Here is our target, the flagellar protein FliT from Pontibacillus: MSQVQKLHEVTSQLYELIQEEPKTEDREEIIEKVNDLLDKREVLLQDIQGPYSEEEKQLGKEIVHMDQYVQERTNALMKQVKMDIARTKKQKSSNQKYTNPYQNVSNYDGMFMDQKK

And here is the nanobody we start from: QVQLVESGGGLVQAGGSLRLSCAASGSTSNIFLMGWYRQAPGKQREVVATSTRGGSTKYADSVKGRFTISRDNDKNTVDLQMNNLKPEDTADYYCRAGLLTEEGLQPSYWGQGTQVTVSS

The two are predicted to dock like this:
């Protein structure tokens, strides 16, 4: 399987993972899986280079289209997490169980995420 | 379209240091990877170090611990700090930018290269 095919597979898994709105009890598990998939994408991107076959070019288009949806859904999840953190902070300042898994992906721009925020 | 301009090459004695710089201009928002590659006479071009826009880095085994890649996404530059240089590091060094757009994966852009010569 080429590196582009692997990238497409990981992006497809991410796309499928975020199709459904997570239940509150599942949120932490979903967030962890999202972070794992994003980390896998970073590793795969290191090895993406041409020349590309026609299949790889088509897979690239599909990756970009899925990634646009992923960006929208992860931004929505981020907003929900920020609201939950703000609500918990008002009620109990000592509870630090929640971490913001999207701290490194705020304003996520598909495959071209900007780390200088 | 993306243009890449390398600088910083030259002649240095073994054990010395050089810093290479590559500046990207043009349609840079779609660059997912920038990196340094090298080609010694009679050899194939090989990867030296790469950095994703997300900050992940990778190095060839032969340069780990001696070379450091750094990327500035605001300036669209990628630098390669080369320390403890060896004669085996003598090569033409090329900057690469990988692009993925709404039109899919694009051919990589390459700089014209900068020569590094390490004398014994």
């Amino acid at each position: 399987m080429s590196q582009v095919q692997k990238l497409h597979e990981v992006t497809s898994q991410l796309y499928e993972l975020i199709q459904e709105e997570p239940k509150t009890e599942d949120r932490e598990e979903i967030i962890e899986k999202v972070n794992d998939l994003l980390d896998k994408r970073e590793v795969l991107l290191q090895d993406i280079q041409g020349p590309y076959s026609e299949e790889e070019k088509q897979l690239g288009k599909e990756i970009v289209h899925m990634d646009q949806y992923v960006q929208e859904r992860t931004n929505a999840l981020m907003k929900q997490v920020k609201m939950d953190i703000a609500r918990t902070k008002k009620q109990k300042s000592s509870n630090q169980k929640y971490t913001n898994p999207y701290q490194n992906v705020s304003n996520y721009d598909g495959m071209f995420m900007d780390q200088k925020k | 379209q993306v243009q890449l301009v390398e600088s910083g090459g030259g002649l240095v004695q073994a054990g010395g240091s050089l810093r290479l710089s590559c500046a990207a201009s043009g349609s840079t928002s779609n660059i997912f990877l920038m990196g340094w590659y090298r080609q010694a006479p009679g050899k194939q071009r090989e990867v030296v170090a790469t950095s994703t826009r997300g900050g992940s880095t990778k190095y060839a085994d032969s340069v780990k611990g001696r070379f450091t890649i750094s990327r500035d996404n605001d300036k669209n530059t990628v630098d390669l700090q080369m320390n403890n240089l060896k004669p085996e590091d003598t090569a033409d060094y090329y900057c690469r930018a990988g692009l993925l757009t709404e039109e899919g994966l694009q051919p990589s852009y390459w700089g014209q290269g900068t020569q590094v010569t390490v004398s014994s």

The site takes in a helical stretch of FliT around Glu42, Gln46 and Asp47, the following loop from Ile48 to Tyr52, the helix carrying Gly60 and Val64, and a tail segment around Phe112. The nanobody reaches it with all three binding loops, CDR1, CDR2 and CDR3. I number both chains sequentially, without an antibody numbering scheme.

Every structure and every change in binding you will hear about comes from computer prediction, with nothing measured at the bench. Each mutant is compared with the best design so far, which I call the parent sequence.

We begin in CDR1 with F32L, which is computed to be strongly unfavorable. In the parent sequence, the nanobody's Phe32 rests against FliT's Leu45, Ile48 and Phe112, and with leucine the model can no longer place the nanobody reliably. Leucine is also hydrophobic, so I infer that this patch needs the size or flat shape of the ring.

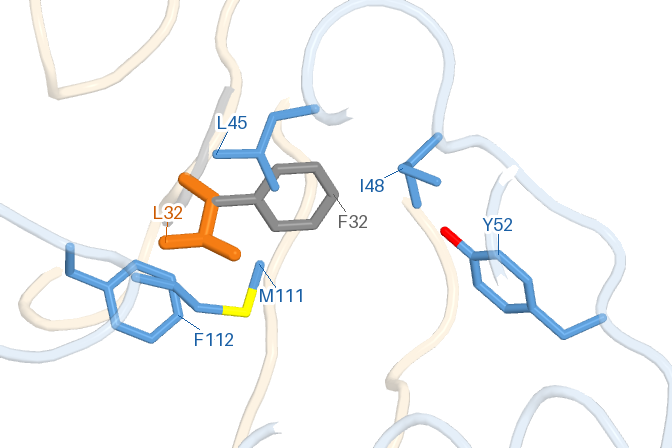
F32L is laid onto the parent's pose near FliT's Leu45, Ile48 and Phe112, with the old side chain gray, the new one orange and target residues blue. The close-ups each come from a single predicted structure, whose polar contacts are dashed; only those that persist from model to model count as bonds in the text.

In CDR2, G55L+S56T gives a far poorer predicted binder. The nanobody's Gly55 only grazes FliT's Glu42, while its Ser56 lies against Glu42 and hydrogen-bonds to Gln46, partly through the backbone. The mutant has no dependable pose. Added bulk may crowd this turn, but we cannot tell which replacement is responsible.

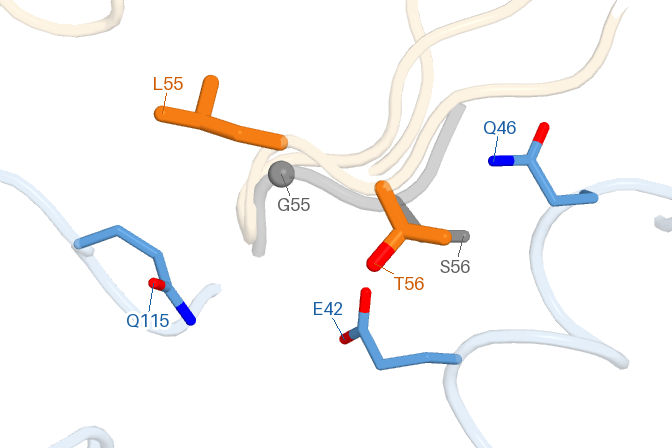
G55L+S56T is laid onto the parent's pose beside FliT's Glu42 and Gln46.

Back in CDR1, F32G is expected to hurt badly. Glycine removes the whole side chain that met FliT's Leu45, Ile48 and Phe112, and the binding arrangement becomes uncertain. Together with the leucine result, this suggests that the patch needs a large group to cover it.

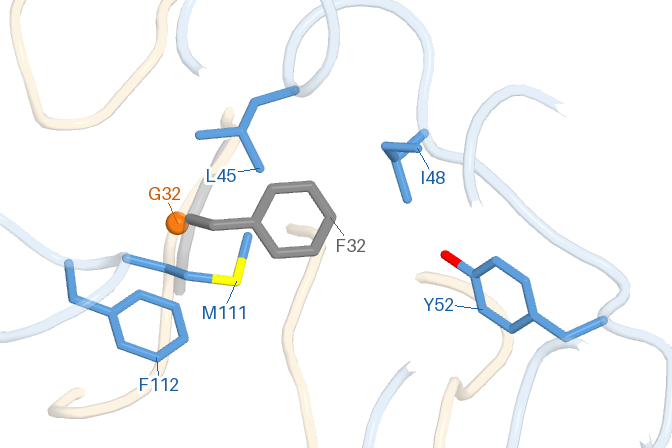
F32G is laid onto the parent's pose near FliT's Leu45, Ile48 and Phe112.

Moving to CDR3, R96Y+T101R is computed to be highly unfavorable. The nanobody's Arg96 hydrogen-bonds to the backbone of FliT's Ile48 and leans on Gln49, whereas its Thr101 just brushes the target's Val64. No convincing complex emerges. Losing the arginine's bond is a plausible cause, though this pair cannot separate the two effects.

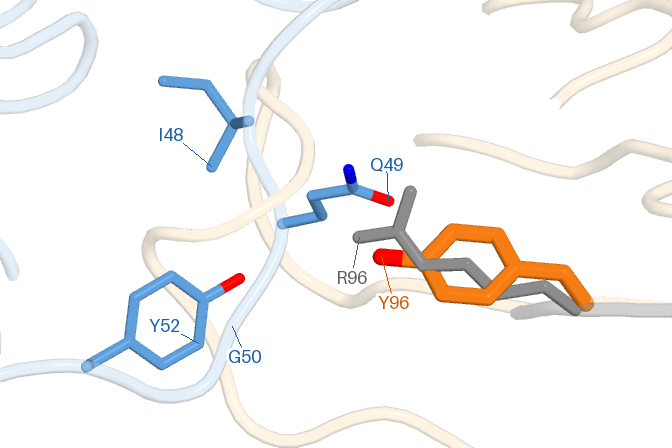
R96Y is laid onto the parent's pose beside FliT's Ile48, Gln49 and Gly50.

With K58H in CDR2, we get a much poorer predicted binder. The nanobody's Lys58 lies along FliT's Gln46 and forms a salt bridge with Asp47. Histidine is shorter and mostly uncharged at neutral pH, so it probably cannot maintain that pairing, and the model finds no placement it trusts.

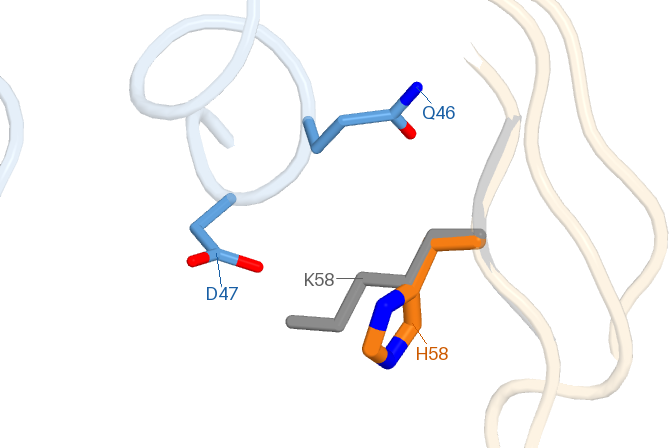
K58H is laid onto the parent's pose next to FliT's Gln46 and Asp47.

Now N30F+G55N, spanning CDR1 and CDR2, is computed to be favorable. The nanobody's Asn30 sat against FliT's Phe112, yet the new phenylalanine hardly reaches it. The nanobody's Asn55 skims the target's Glu42 just as glycine did. These contacts do not explain the gain, and neither replacement can take the credit alone. Both are carried forward in the new parent sequence.

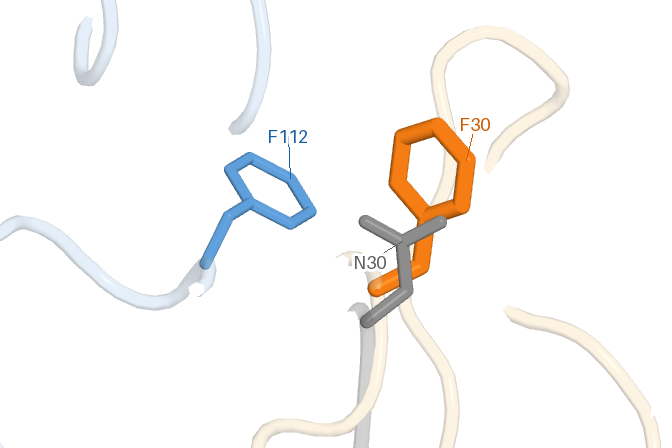
The close-up shows N30F with FliT's Phe112.

In CDR3, E102P is expected to hurt. The nanobody's Glu102 has only glancing contact with FliT's Lys61, Val64 and Gln68, and proline keeps just the touch on Val64. Elsewhere, the nanobody's Thr52 gains packing against the target's Leu45, but its Arg53, Ser56 and Leu100 lose their packing against the target's Met111, Glu42 and Phe112, respectively. Proline restricts the backbone, so it may reshape the loop and shift how the whole nanobody sits.

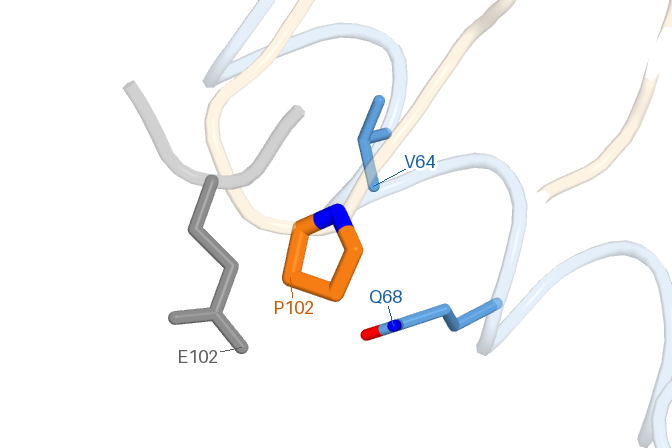
E102P is shown beside FliT's Val64 and Gln68.

S29W, in CDR1, makes a far poorer predicted binder. The nanobody's Ser29 sits at the fringe of FliT's Phe112 and Met113, and with tryptophan there is no trustworthy pose. Perhaps the large ring finds no room beside the target's tail. A light contact need not mean there is space to fill.

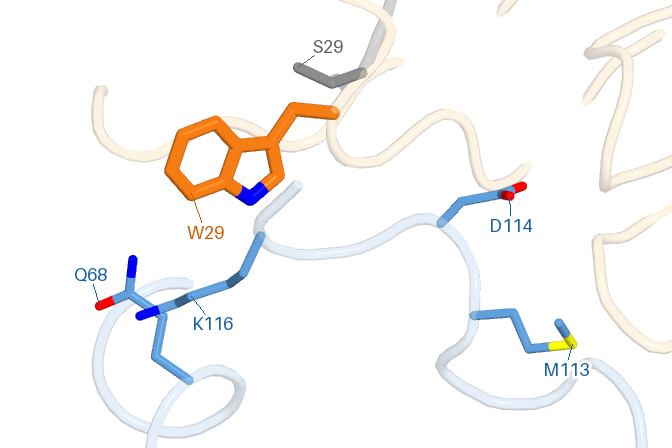
S29W is shown near FliT's Met113, Asp114 and Lys116.

Tryptophan in CDR3, E103W, is computed to be very unfavorable too. The nanobody's Glu103 is only marginally in contact with FliT's Lys61, yet the mutant cannot be placed with confidence. So slight a contact hardly accounts for this, although lost charge attraction or added bulk could contribute.

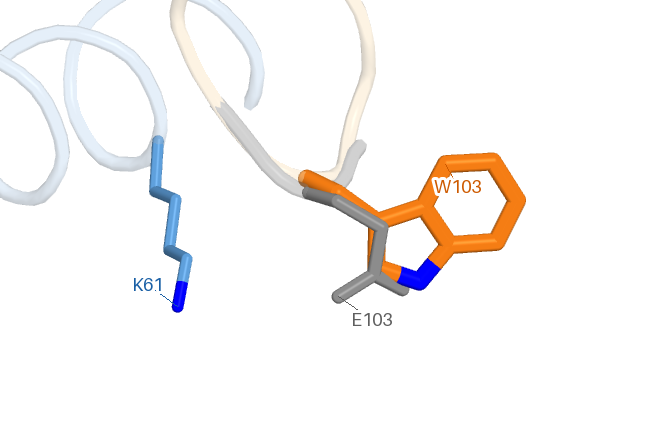
E103W is shown with FliT's Lys61.

Farther along CDR3, S108D is expected to help. The nanobody's Ser108 has no consistent contact with the target, while the aspartate hydrogen-bonds to the backbone of FliT's Gly50. A carboxylate is a good acceptor for an exposed backbone NH, which probably explains why it suits this loop. Asp108 joins the parent sequence.

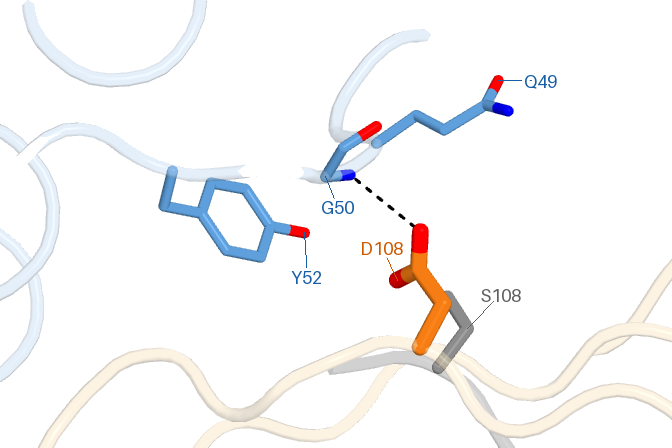
S108D is shown beside FliT's Gln49, Gly50 and Tyr52.

L100Q, also in CDR3, yields a poorer predicted binder. The nanobody's Leu100 nestles against FliT's Gly60, Val64 and Phe112. Glutamine still meets Val64 and Phe112, and now hydrogen-bonds to the backbone of Gly60. Notice that a new hydrogen bond does not guarantee a gain. It probably fails to repay the cost of putting a polar amide in greasy surroundings.

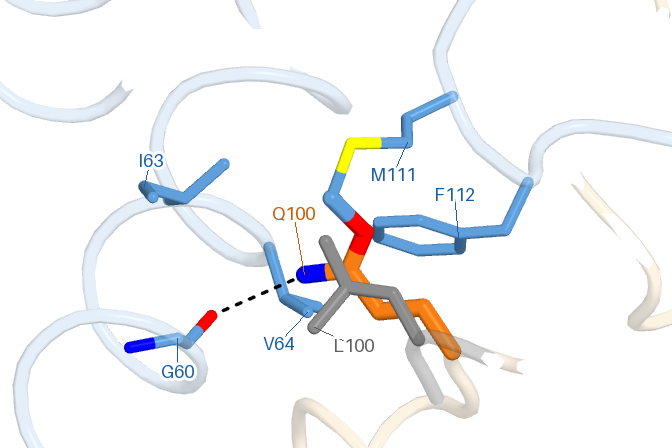
L100Q is shown among FliT's Gly60, Val64 and Phe112.

R96I is computed to be severely unfavorable. Isoleucine's side chain cannot make the hydrogen bond that the nanobody's Arg96 offers to the backbone of FliT's Ile48, and it has less reach toward Gln49. The predicted pose becomes unreliable. Because this replacement stands alone, it shows that the arginine matters, most likely as a long hydrogen-bond donor.

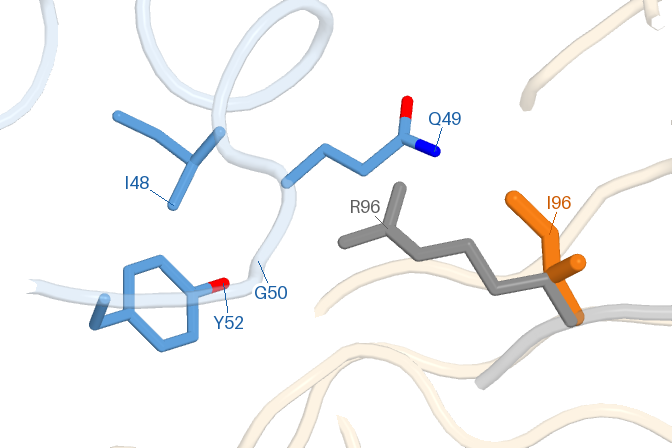
R96I is laid onto the parent's pose beside FliT's Ile48, Gln49 and Gly50.

The combination F32L+R96Y is expected to hurt greatly. It removes both the nanobody's ring against FliT's Leu45 and Ile48 and its arginine bond to the Ile48 backbone, and no settled complex results. Changing either position alone has already been costly, so I cannot divide the blame.

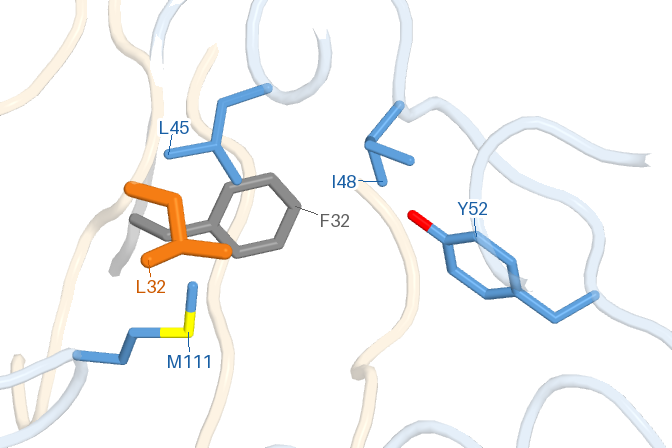
F32L is shown near FliT's Leu45, Ile48 and Tyr52.

Within CDR1, F30L+F32L is a much poorer predicted binder. In the current parent sequence, the nanobody's Phe30 lies against FliT's Gln115, and its Phe32 against Leu45 and Ile48. With two leucines, the model is unsure where the nanobody belongs. F32L could account for that by itself, so we learn little about position 30.

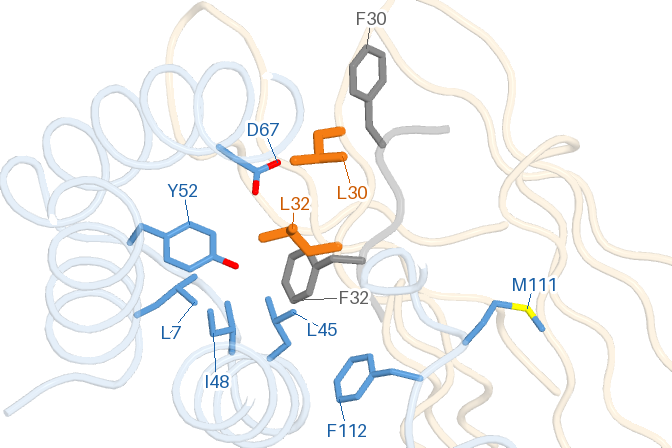
F30L+F32L is shown with FliT's Leu45, Ile48, Met111 and Phe112.

T57Q, in CDR2, is computed to be about neutral. At this nanobody position, threonine and glutamine alike make only a faint contact with FliT's Gln46, which suggests that the side chain contributes little to the interface. The parent sequence keeps its threonine.

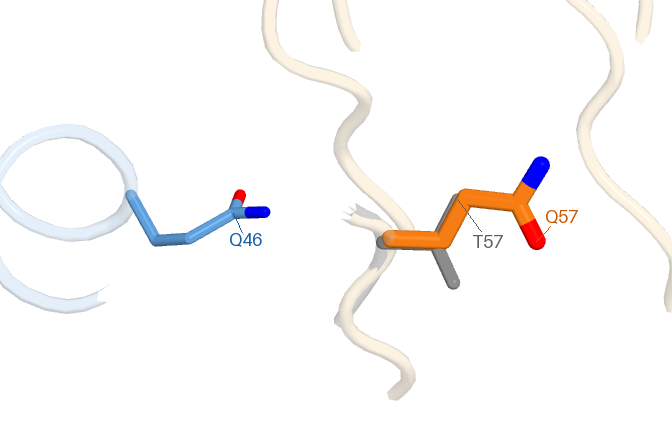
T57Q is shown next to FliT's Gln46.

F32L+L100Y is expected to hurt a great deal. In the parent sequence, the nanobody's Phe32 covers FliT's Leu45 and Ile48, and its Leu100 meets Gly60, Val64 and Phe112. The mutant has no credible pose. The tyrosine evidently does not rescue F32L, but its effect alone remains unknown.

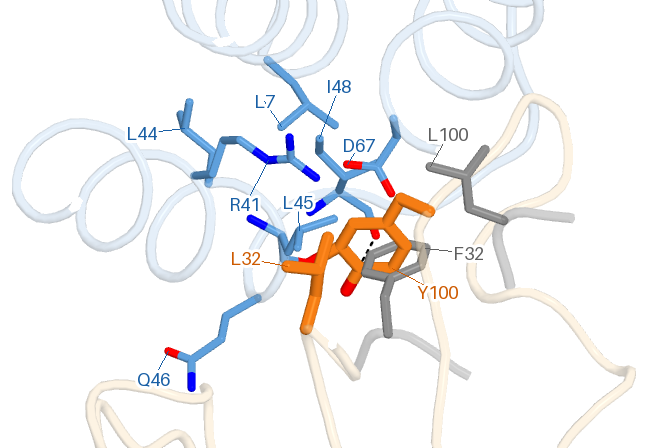
F32L+L100Y is shown with FliT's Leu45, Gln46, Ile48 and Asp67.

In CDR2, G54R gives a better predicted binder. The nanobody's Gly54 scarcely reaches FliT's Glu42, whereas arginine lies along it and forms a salt bridge. A long, positive side chain suits this acidic spot, and that is the likely source of the gain. Meanwhile, the nanobody's Ser29 comes to rest on the target's Asp114, and its Thr52 trades packing against the target's Gln46 for Leu45. We keep Arg54.

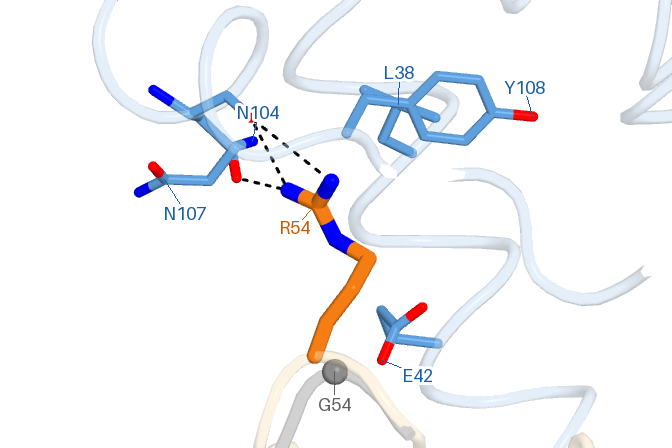
G54R is shown with FliT's Leu38, Glu42, Asn107 and Tyr108.

That brings us to the best design, N30F+G54R+G55N+S108D, a far better predicted binder than the starting nanobody, with a confidently modelled interface. Its sequence is: QVQLVESGGGLVQAGGSLRLSCAASGSTSFIFLMGWYRQAPGKQREVVATSTRRNSTKYADSVKGRFTISRDNDKNTVDLQMNNLKPEDTADYYCRAGLLTEEGLQPDYWGQGTQVTVSS

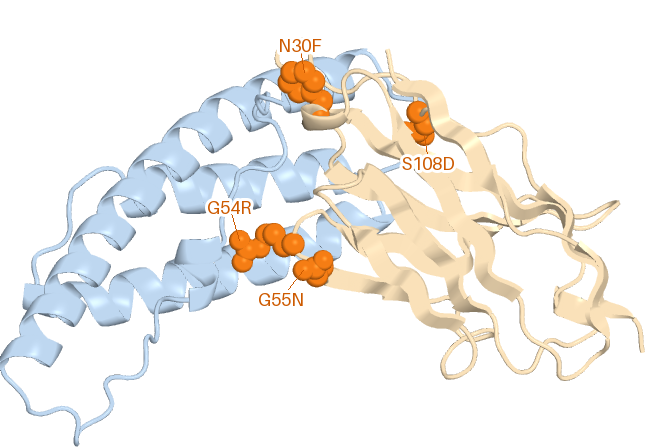
The whole final complex is shown with FliT pale blue, the nanobody pale orange and the side chains that differ from the start as orange spheres.

So what does this target want? Along FliT's helix from Glu42 to Asp47, the predictions favor positive charges and small polar groups. The nanobody's Arg54 pairs with the target's Glu42, and its Lys58 with Asp47. Between them, the nanobody's Thr52 hydrogen-bonds to Glu42, and its Thr50 and Ser56 to Gln46. Its Arg53 adds a salt bridge to the target's Asp109, although positions 50, 52 and 53 were never varied.

At FliT's loop from Ile48 to Tyr52, the predictions favor side chains that can bond to the backbone. The nanobody's Arg96 is a long donor for Ile48, and its Asp108 is an acceptor for Gly50 that also hydrogen-bonds to Tyr52 in the final model.

For the hydrophobic surfaces, they favor a large aromatic ring at nanobody position 32, over FliT's Leu45 and Ile48, and leucine over glutamine at position 100, against the target's Val64 and Phe112. The nanobody's Leu33 and Leu105 supply further packing, while its Phe30 and Asn55 are supported only as a pair.

As for what to avoid in the nanobody, the predictions argue against shrinking Phe32, giving up Arg96 or Lys58, putting proline at position 102, and placing tryptophan at position 29 or 103. Among lightly touching positions, the replacements that are computed to help on their own are those that bring a charged group to a matching partner on FliT.